Client: The target is a YCII-related domain-containing protein from Leptospirillum.

Target sequence: MEASFRYFVVHVVYLKPFSEIEPLVPPHRAFLDGCVKDGSLLLSGPLVPRTGGLLLMRGRDRGEIESLLSGDPYAKAGVARHDLQEFQPVKACPELSGLLAGG

Starting minibinder: SITIKEKDYTLTVFYGVYDKSLYMTAEVTLKNGKEHELDSSIKLKDLEKEEGITEEDVKKNKKKLAKFFKKRFKPEVEKLLKKQ

A model of the two together, with the target as the first chain:
Amino acid sequence: MEASFRYFVVHVVYLKPFSEIEPLVPPHRAFLDGCVKDGSLLLSGPLVPRTGGLLLMRGRDRGEIESLLSGDPYAKAGVARHDLQEFQPVKACPELSGLLAGG
Amino acid sequence: SITIKEKDYTLTVFYGVYDKSLYMTAEVTLKNGKEHELDSSIKLKDLEKEEGITEEDVKKNKKKLAKFFKKRFKPEVEKLLKKQ
Repeated sequence: MEASFRYFVVHVVYLKPFSEIEPLVPPHRAFLDGCVKDGSLLLSGPLVPRTGGLLLMRGRDRGEIESLLSGDPYAKAGVARHDLQEFQPVKACPELSGLLAGG
Repeated sequence: SITIKEKDYTLTVFYGVYDKSLYMTAEVTLKNGKEHELDSSIKLKDLEKEEGITEEDVKKNKKKLAKFFKKRFKPEVEKLLKKQ
């Protein structure tokens, strides 16, 4: 596997009360499962306190990640916004060392 | 969400219809206090064909849904119970 990845922290920001988010949590989780299978999602979870969520993603470029996220049920229903910030992995714990290109 | 209390566990199922499928996330709380999350989905046409549950039932018939959720998640809950 020789693909060069760009890495993004994605902040999922709730735009509606949780009562409007709650019925979309299961399809949102299914969407994220697809991203895990495709290799674009490395880690995700709700914030503490739950004002949104955090996604650790990778792909070819920002446009590819934005295109993937447009399929998120949260975005389609307008209940959450995705704020993307690119970063470059430099150090990792042993479990995640495979994310580092050339060490 | 629908909460189903059993002797050895509690099942709280969050659910919603999206893109012609019913999506479900079950939070399982075991007697030892450990919590687990299980995910499942089924196409609405399969839900009606196999279980007799219509989209209207999903909206309005919590009793019918609760029976389905219990049946749907029972195999995985039994695996969790054997591991505790």

Consultant: Every structure and every verdict on binding here comes from computational prediction, not measurement.

Client: What does D19K do to the binder?

Consultant: It ranks worse, so the starting design remains the template. D19 sits in a loop with no stable contact to the target. Lysine puts a positive charge near the target's K76, and repulsion between them is a plausible cause.

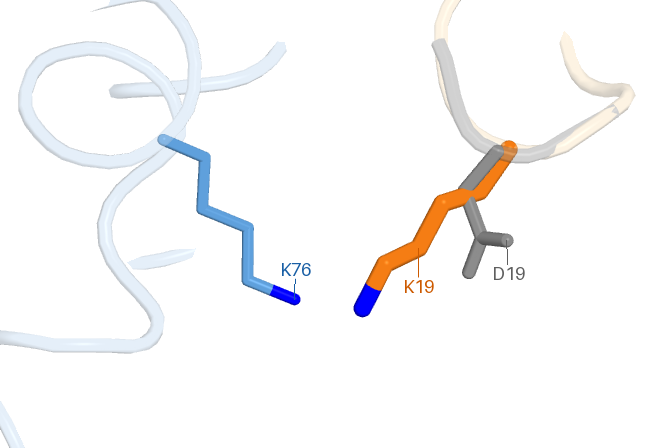
D19K beside target K76, with the old side chain in gray, the new one in orange and target residues in blue. Only one of the repeated predictions is pictured each time, with dashes for its possible hydrogen bonds; the description keeps to bonds found in a majority of the models.

Client: And S1H?

Consultant: Predicted affinity rises sharply, and this mutant becomes the template. The serine at the binder's N-terminus only grazes the target's E22. Histidine rests against that glutamate and hydrogen-bonds to it, so the gain probably comes from a ring that offers both contact surface and a donor for the carboxylate.

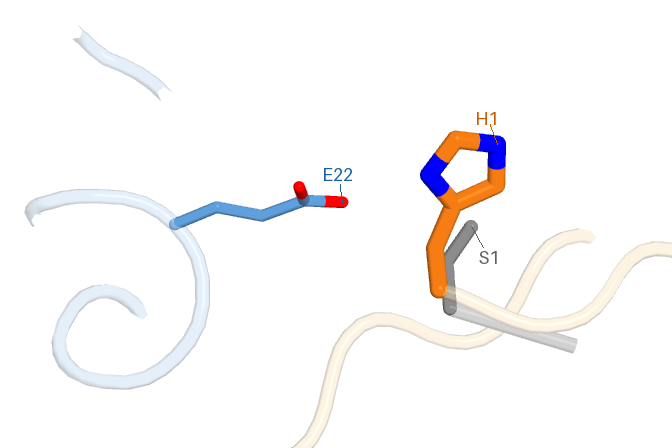
S1H with target E22.

Client: How does Y18Q compare with that template?

Consultant: It ranks far worse. Y18, on the binder's second strand, lies against the target's L24, P27 and P73. Glutamine keeps the prolines but loses L24, and a new contact between binder F14 and target P26 does not compensate. A flexible, polar side chain seems a poor substitute for a broad ring on this nonpolar patch.

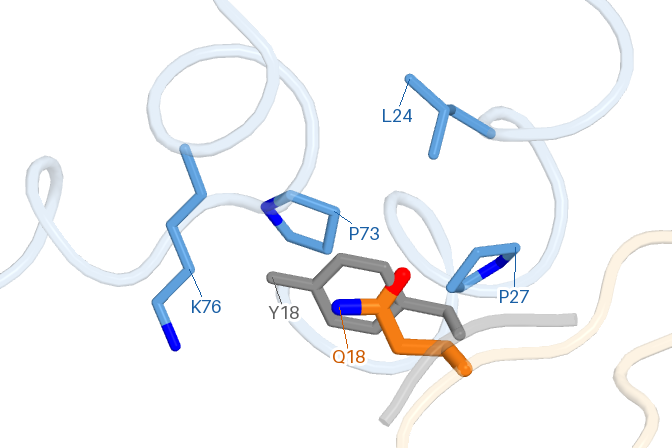
Y18Q with target L24, P27, P73 and K76.

Client: What about F14H, on the same strand?

Consultant: Computed binding goes down steeply. F14 leans against the target's E22, and histidine keeps that contact while adding a hydrogen bond. The contacts alone don't explain the loss. The position may need a hydrophobic side chain more than it needs another polar partner for E22.

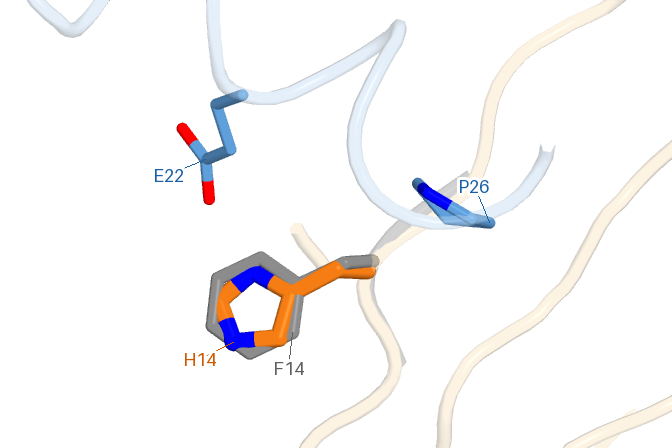
F14H with target E22 and P26.

Client: What happens with Y23F?

Consultant: It is predicted to be neutral, and the template keeps its tyrosine. On the binder's third strand, either ring covers the target's P26, P27 and A30. That suggests the ring does the work and the hydroxyl adds little.

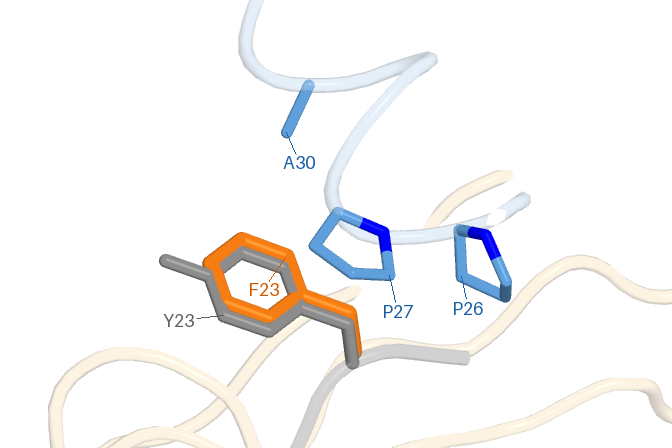
Y23F with target P26, P27 and A30.

Client: And Y18A?

Consultant: This mutation is expected to reduce affinity greatly. Of the target residues that tyrosine touches, alanine reaches only P27, leaving L24 and P73 behind. Together with the glutamine result, this points to a need for a large side chain that spans the patch.

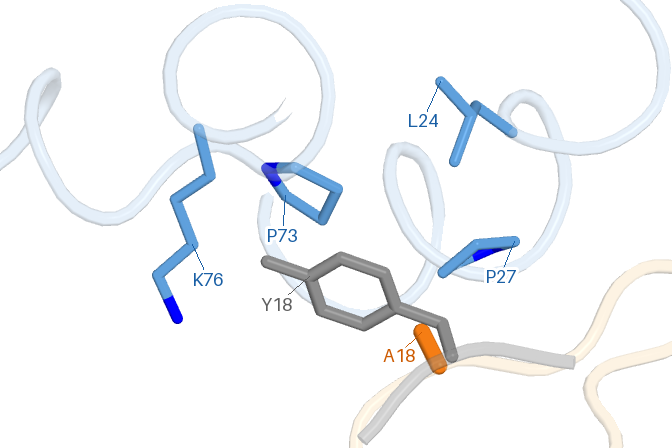
Y18A with target L24, P27, P73 and K76.

Client: How does Y15F fare?

Consultant: It ranks about the same, so the template is unchanged. Y15, on the second strand, only brushes the target's P23 and P26, and phenylalanine does likewise. The hydroxyl appears dispensable here too.

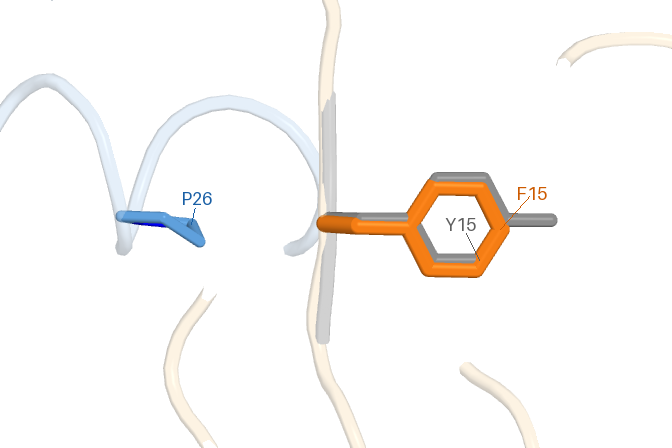
Y15F with target P26.

Client: What does D39Q do?

Consultant: Predicted affinity falls a long way. D39, on the binder's fourth strand, forms a salt bridge with the target's R29, though it also lies near the like charge of target D33. Glutamine gives up the bridge and only skims P26, R29 and D33. Binder E37 gains packing against R29, while binder T25 loses it. The bridge seems to be worth more than any relief from repulsion.

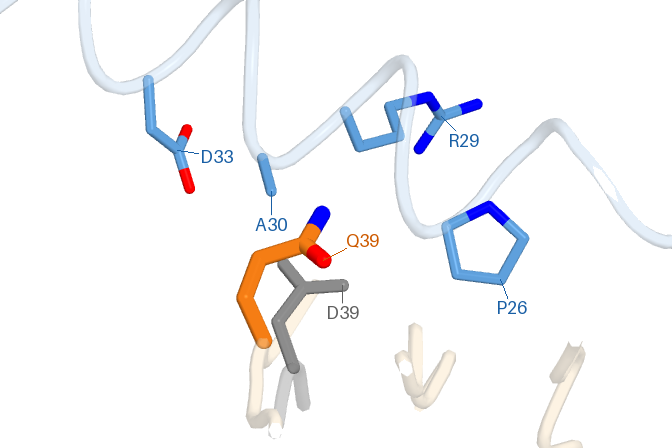
D39Q with target P26, R29, A30 and D33.

Client: And D39E?

Consultant: It is predicted to be strongly deleterious. The charge that pairs with target R29 is retained, yet the mutant cannot be placed reliably on the target, so its contacts are unknown. Charge alone is evidently insufficient. Aspartate's shorter reach may be what lets it meet R29 without crowding D33.

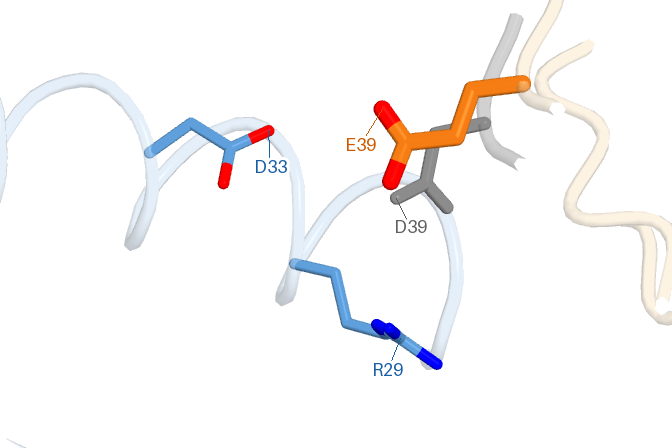
D39E with target R29 and D33.

Client: What about H1K?

Consultant: Computed binding drops a great deal. Lysine still lies against the target's E22, but the histidine's hydrogen bond is gone and no salt bridge replaces it. A well-placed donor on a rigid ring seems to matter more than a positive charge on a flexible chain.

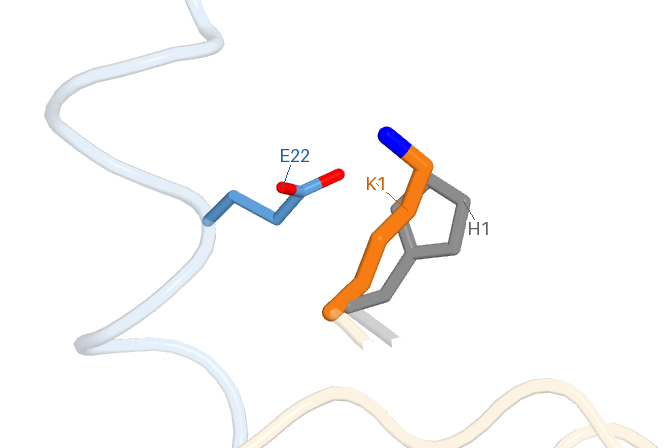
H1K with target E22.

Client: How does Y23H do?

Consultant: It ranks far below the template. Tyrosine covers the target's P26, P27 and A30, whereas the histidine mutant has no dependable modelled position. Since phenylalanine is tolerated, I infer that this nonpolar surface needs a larger, more hydrophobic ring than histidine offers.

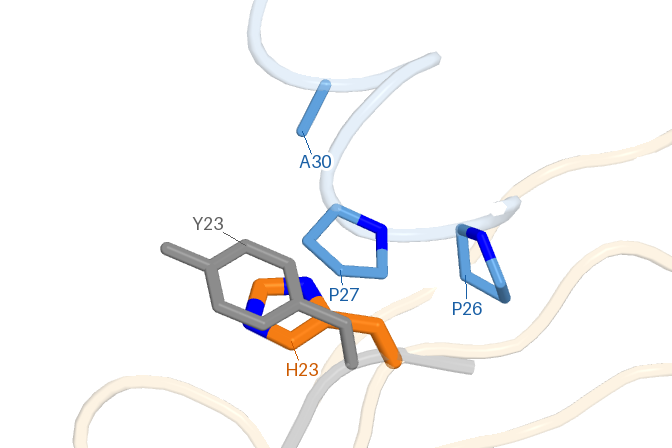
Y23H with target P26, P27 and A30.

Client: And G16F?

Consultant: A large fall in affinity is predicted. G16, on the binder's second strand, makes only glancing contact with the target's P23. With phenylalanine there, the prediction does not settle on a trustworthy complex. The strand may run too close to the target helix to admit a ring.

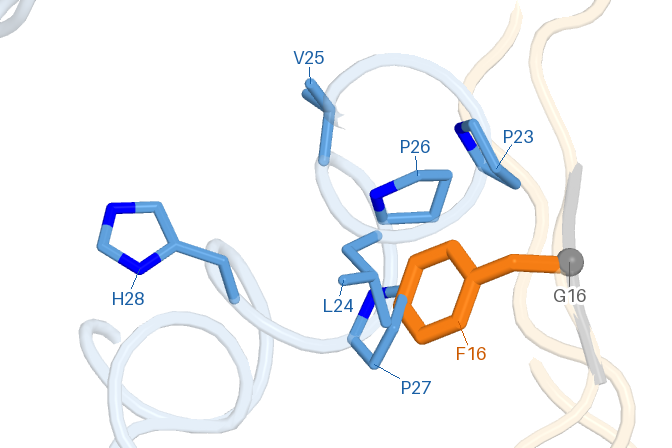
G16F laid onto the template's pose, with target residues P23 through H28.

Client: What does F14L do?

Consultant: It is predicted to be beneficial, and it becomes the new template, carrying H1 with it. Phenylalanine contacts only the target's E22, while leucine also nestles against V25 and P26. Binder E37 gains packing against target R29 as well. A branched aliphatic side chain apparently fits this stretch of helix better than either flat ring, phenylalanine or histidine.

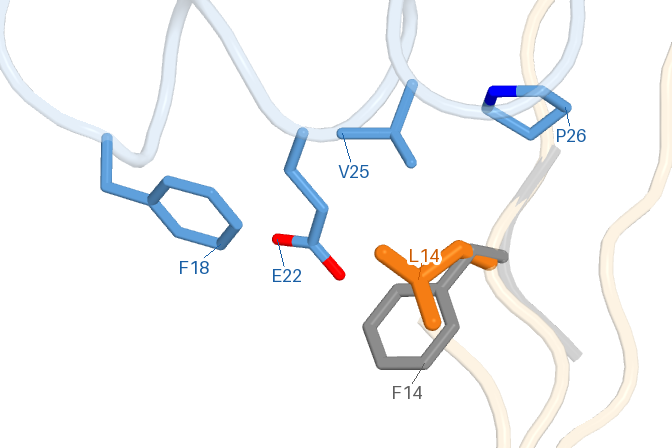
F14L with target F18, E22, V25 and P26.

Client: How does G16S compare with that?

Consultant: Computed binding goes down heavily. Where glycine just grazes the target's P23, serine hydrogen-bonds to its backbone, but binder H1 loses its hydrogen bonds and packing with target E22. Even a small side chain may shift the binder enough to break those contacts, which fits the idea from G16F that space is tight.

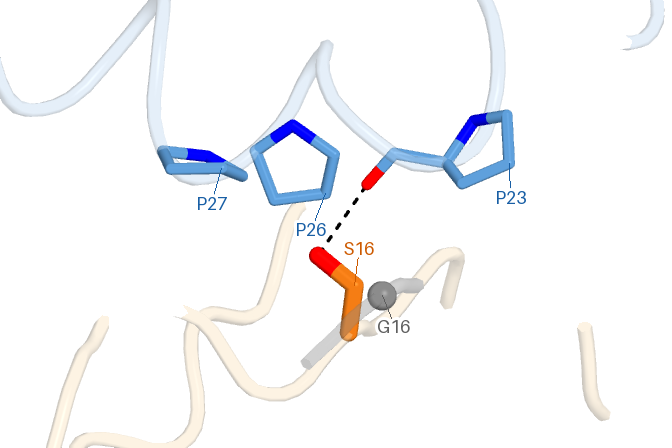
G16S with target P23, P26 and P27.

Client: And D39W?

Consultant: This mutant ranks much worse. Tryptophan cannot make aspartate's salt bridge to target R29, and the modelled complex is too uncertain to show new contacts. All three replacements at this position are larger than aspartate and all fare poorly, suggesting that both short length and negative charge count.

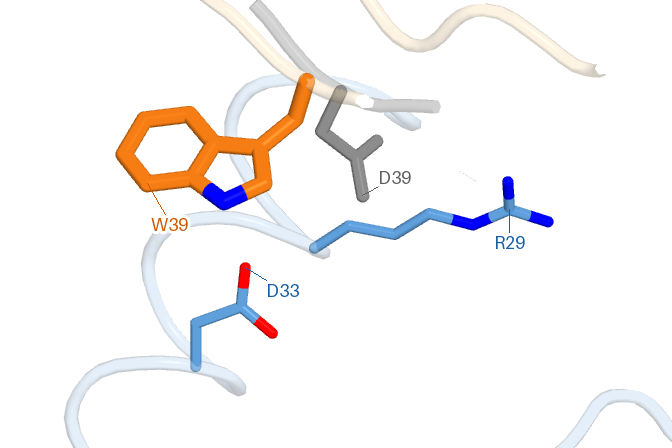
D39W with target R29 and D33.

Client: What happens with Y15T?

Consultant: It is expected to reduce affinity substantially. Threonine touches the target's P23 and P26 as lightly as tyrosine does, so the direct contacts don't explain it. Elsewhere, though, binder H1 loses its backbone hydrogen bond to target E22. The ring at position 15 may help hold the binder's N-terminus in place.

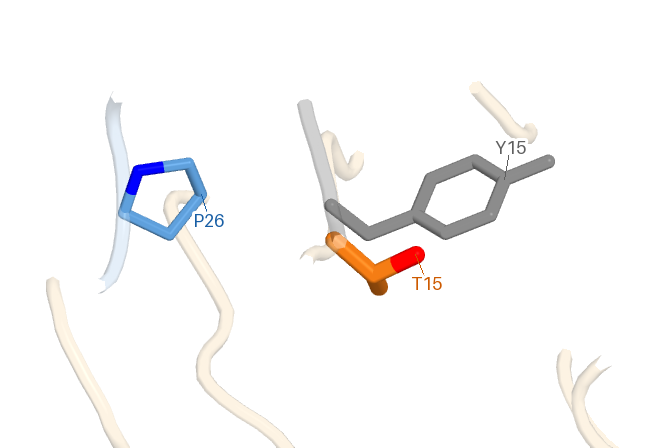
Y15T with target P26.

Client: And Y15L?

Consultant: Predicted affinity falls sharply here as well. The faint contacts with target P23 and P26 persist, but binder H1 loses both its hydrogen bonding and its packing with E22. Because phenylalanine is tolerated and leucine is not, the inferred supporting role seems to need an aromatic ring, not just hydrophobicity.

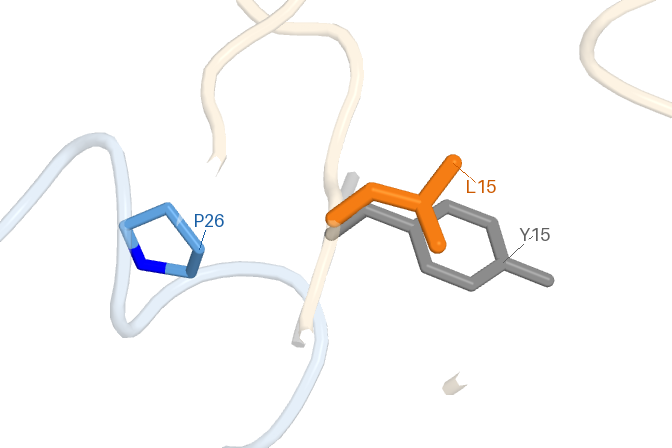
Y15L with target P26.

Client: Which design is best overall?

Consultant: The template carrying S1H and F14L. It ranks far better than the starting design, and its interface is predicted with confidence.

Final sequence: HITIKEKDYTLTVLYGVYDKSLYMTAEVTLKNGKEHELDSSIKLKDLEKEEGITEEDVKKNKKKLAKFFKKRFKPEVEKLLKKQ

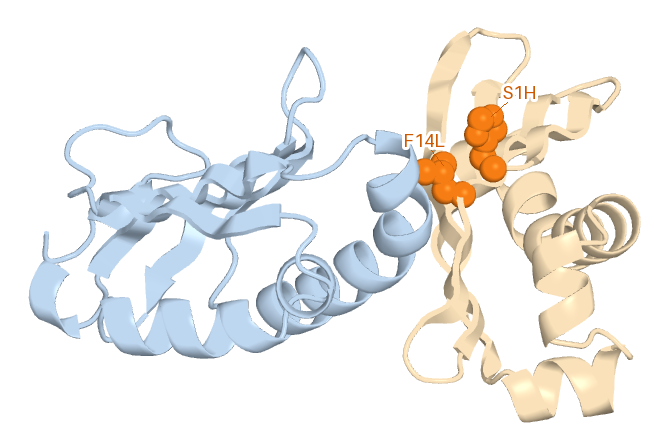
The whole final complex, with the target in pale blue, the binder in pale orange and the side chains changed by S1H and F14L as orange spheres.

Client: So what does this target want from a binder?

Consultant: The predictions favor nonpolar cover for its proline-rich helical surface, flanked by well-placed polar contacts. On the binder, that means leucine at 14 against target E22, V25 and P26, tyrosine at 18 across L24, P27 and P73, and tyrosine or phenylalanine at 23 over P26, P27 and A30.

For the polar contacts, they favor histidine at binder position 1, hydrogen-bonded to target E22, and aspartate at 39, paired with target R29. Binder E37 also forms a salt bridge with R29, and T25 rests against P26 and R29, though neither is tested by mutation. Glycine at 16 and an aromatic ring at 15 are favored despite scarcely touching the target.

They argue against lysine at binder positions 1 or 19, smaller or more polar side chains at 18 and 23, histidine at 14, and larger residues at 16 or 39. A new hydrogen bond is no guarantee of higher predicted affinity, especially when it comes at the cost of an existing contact.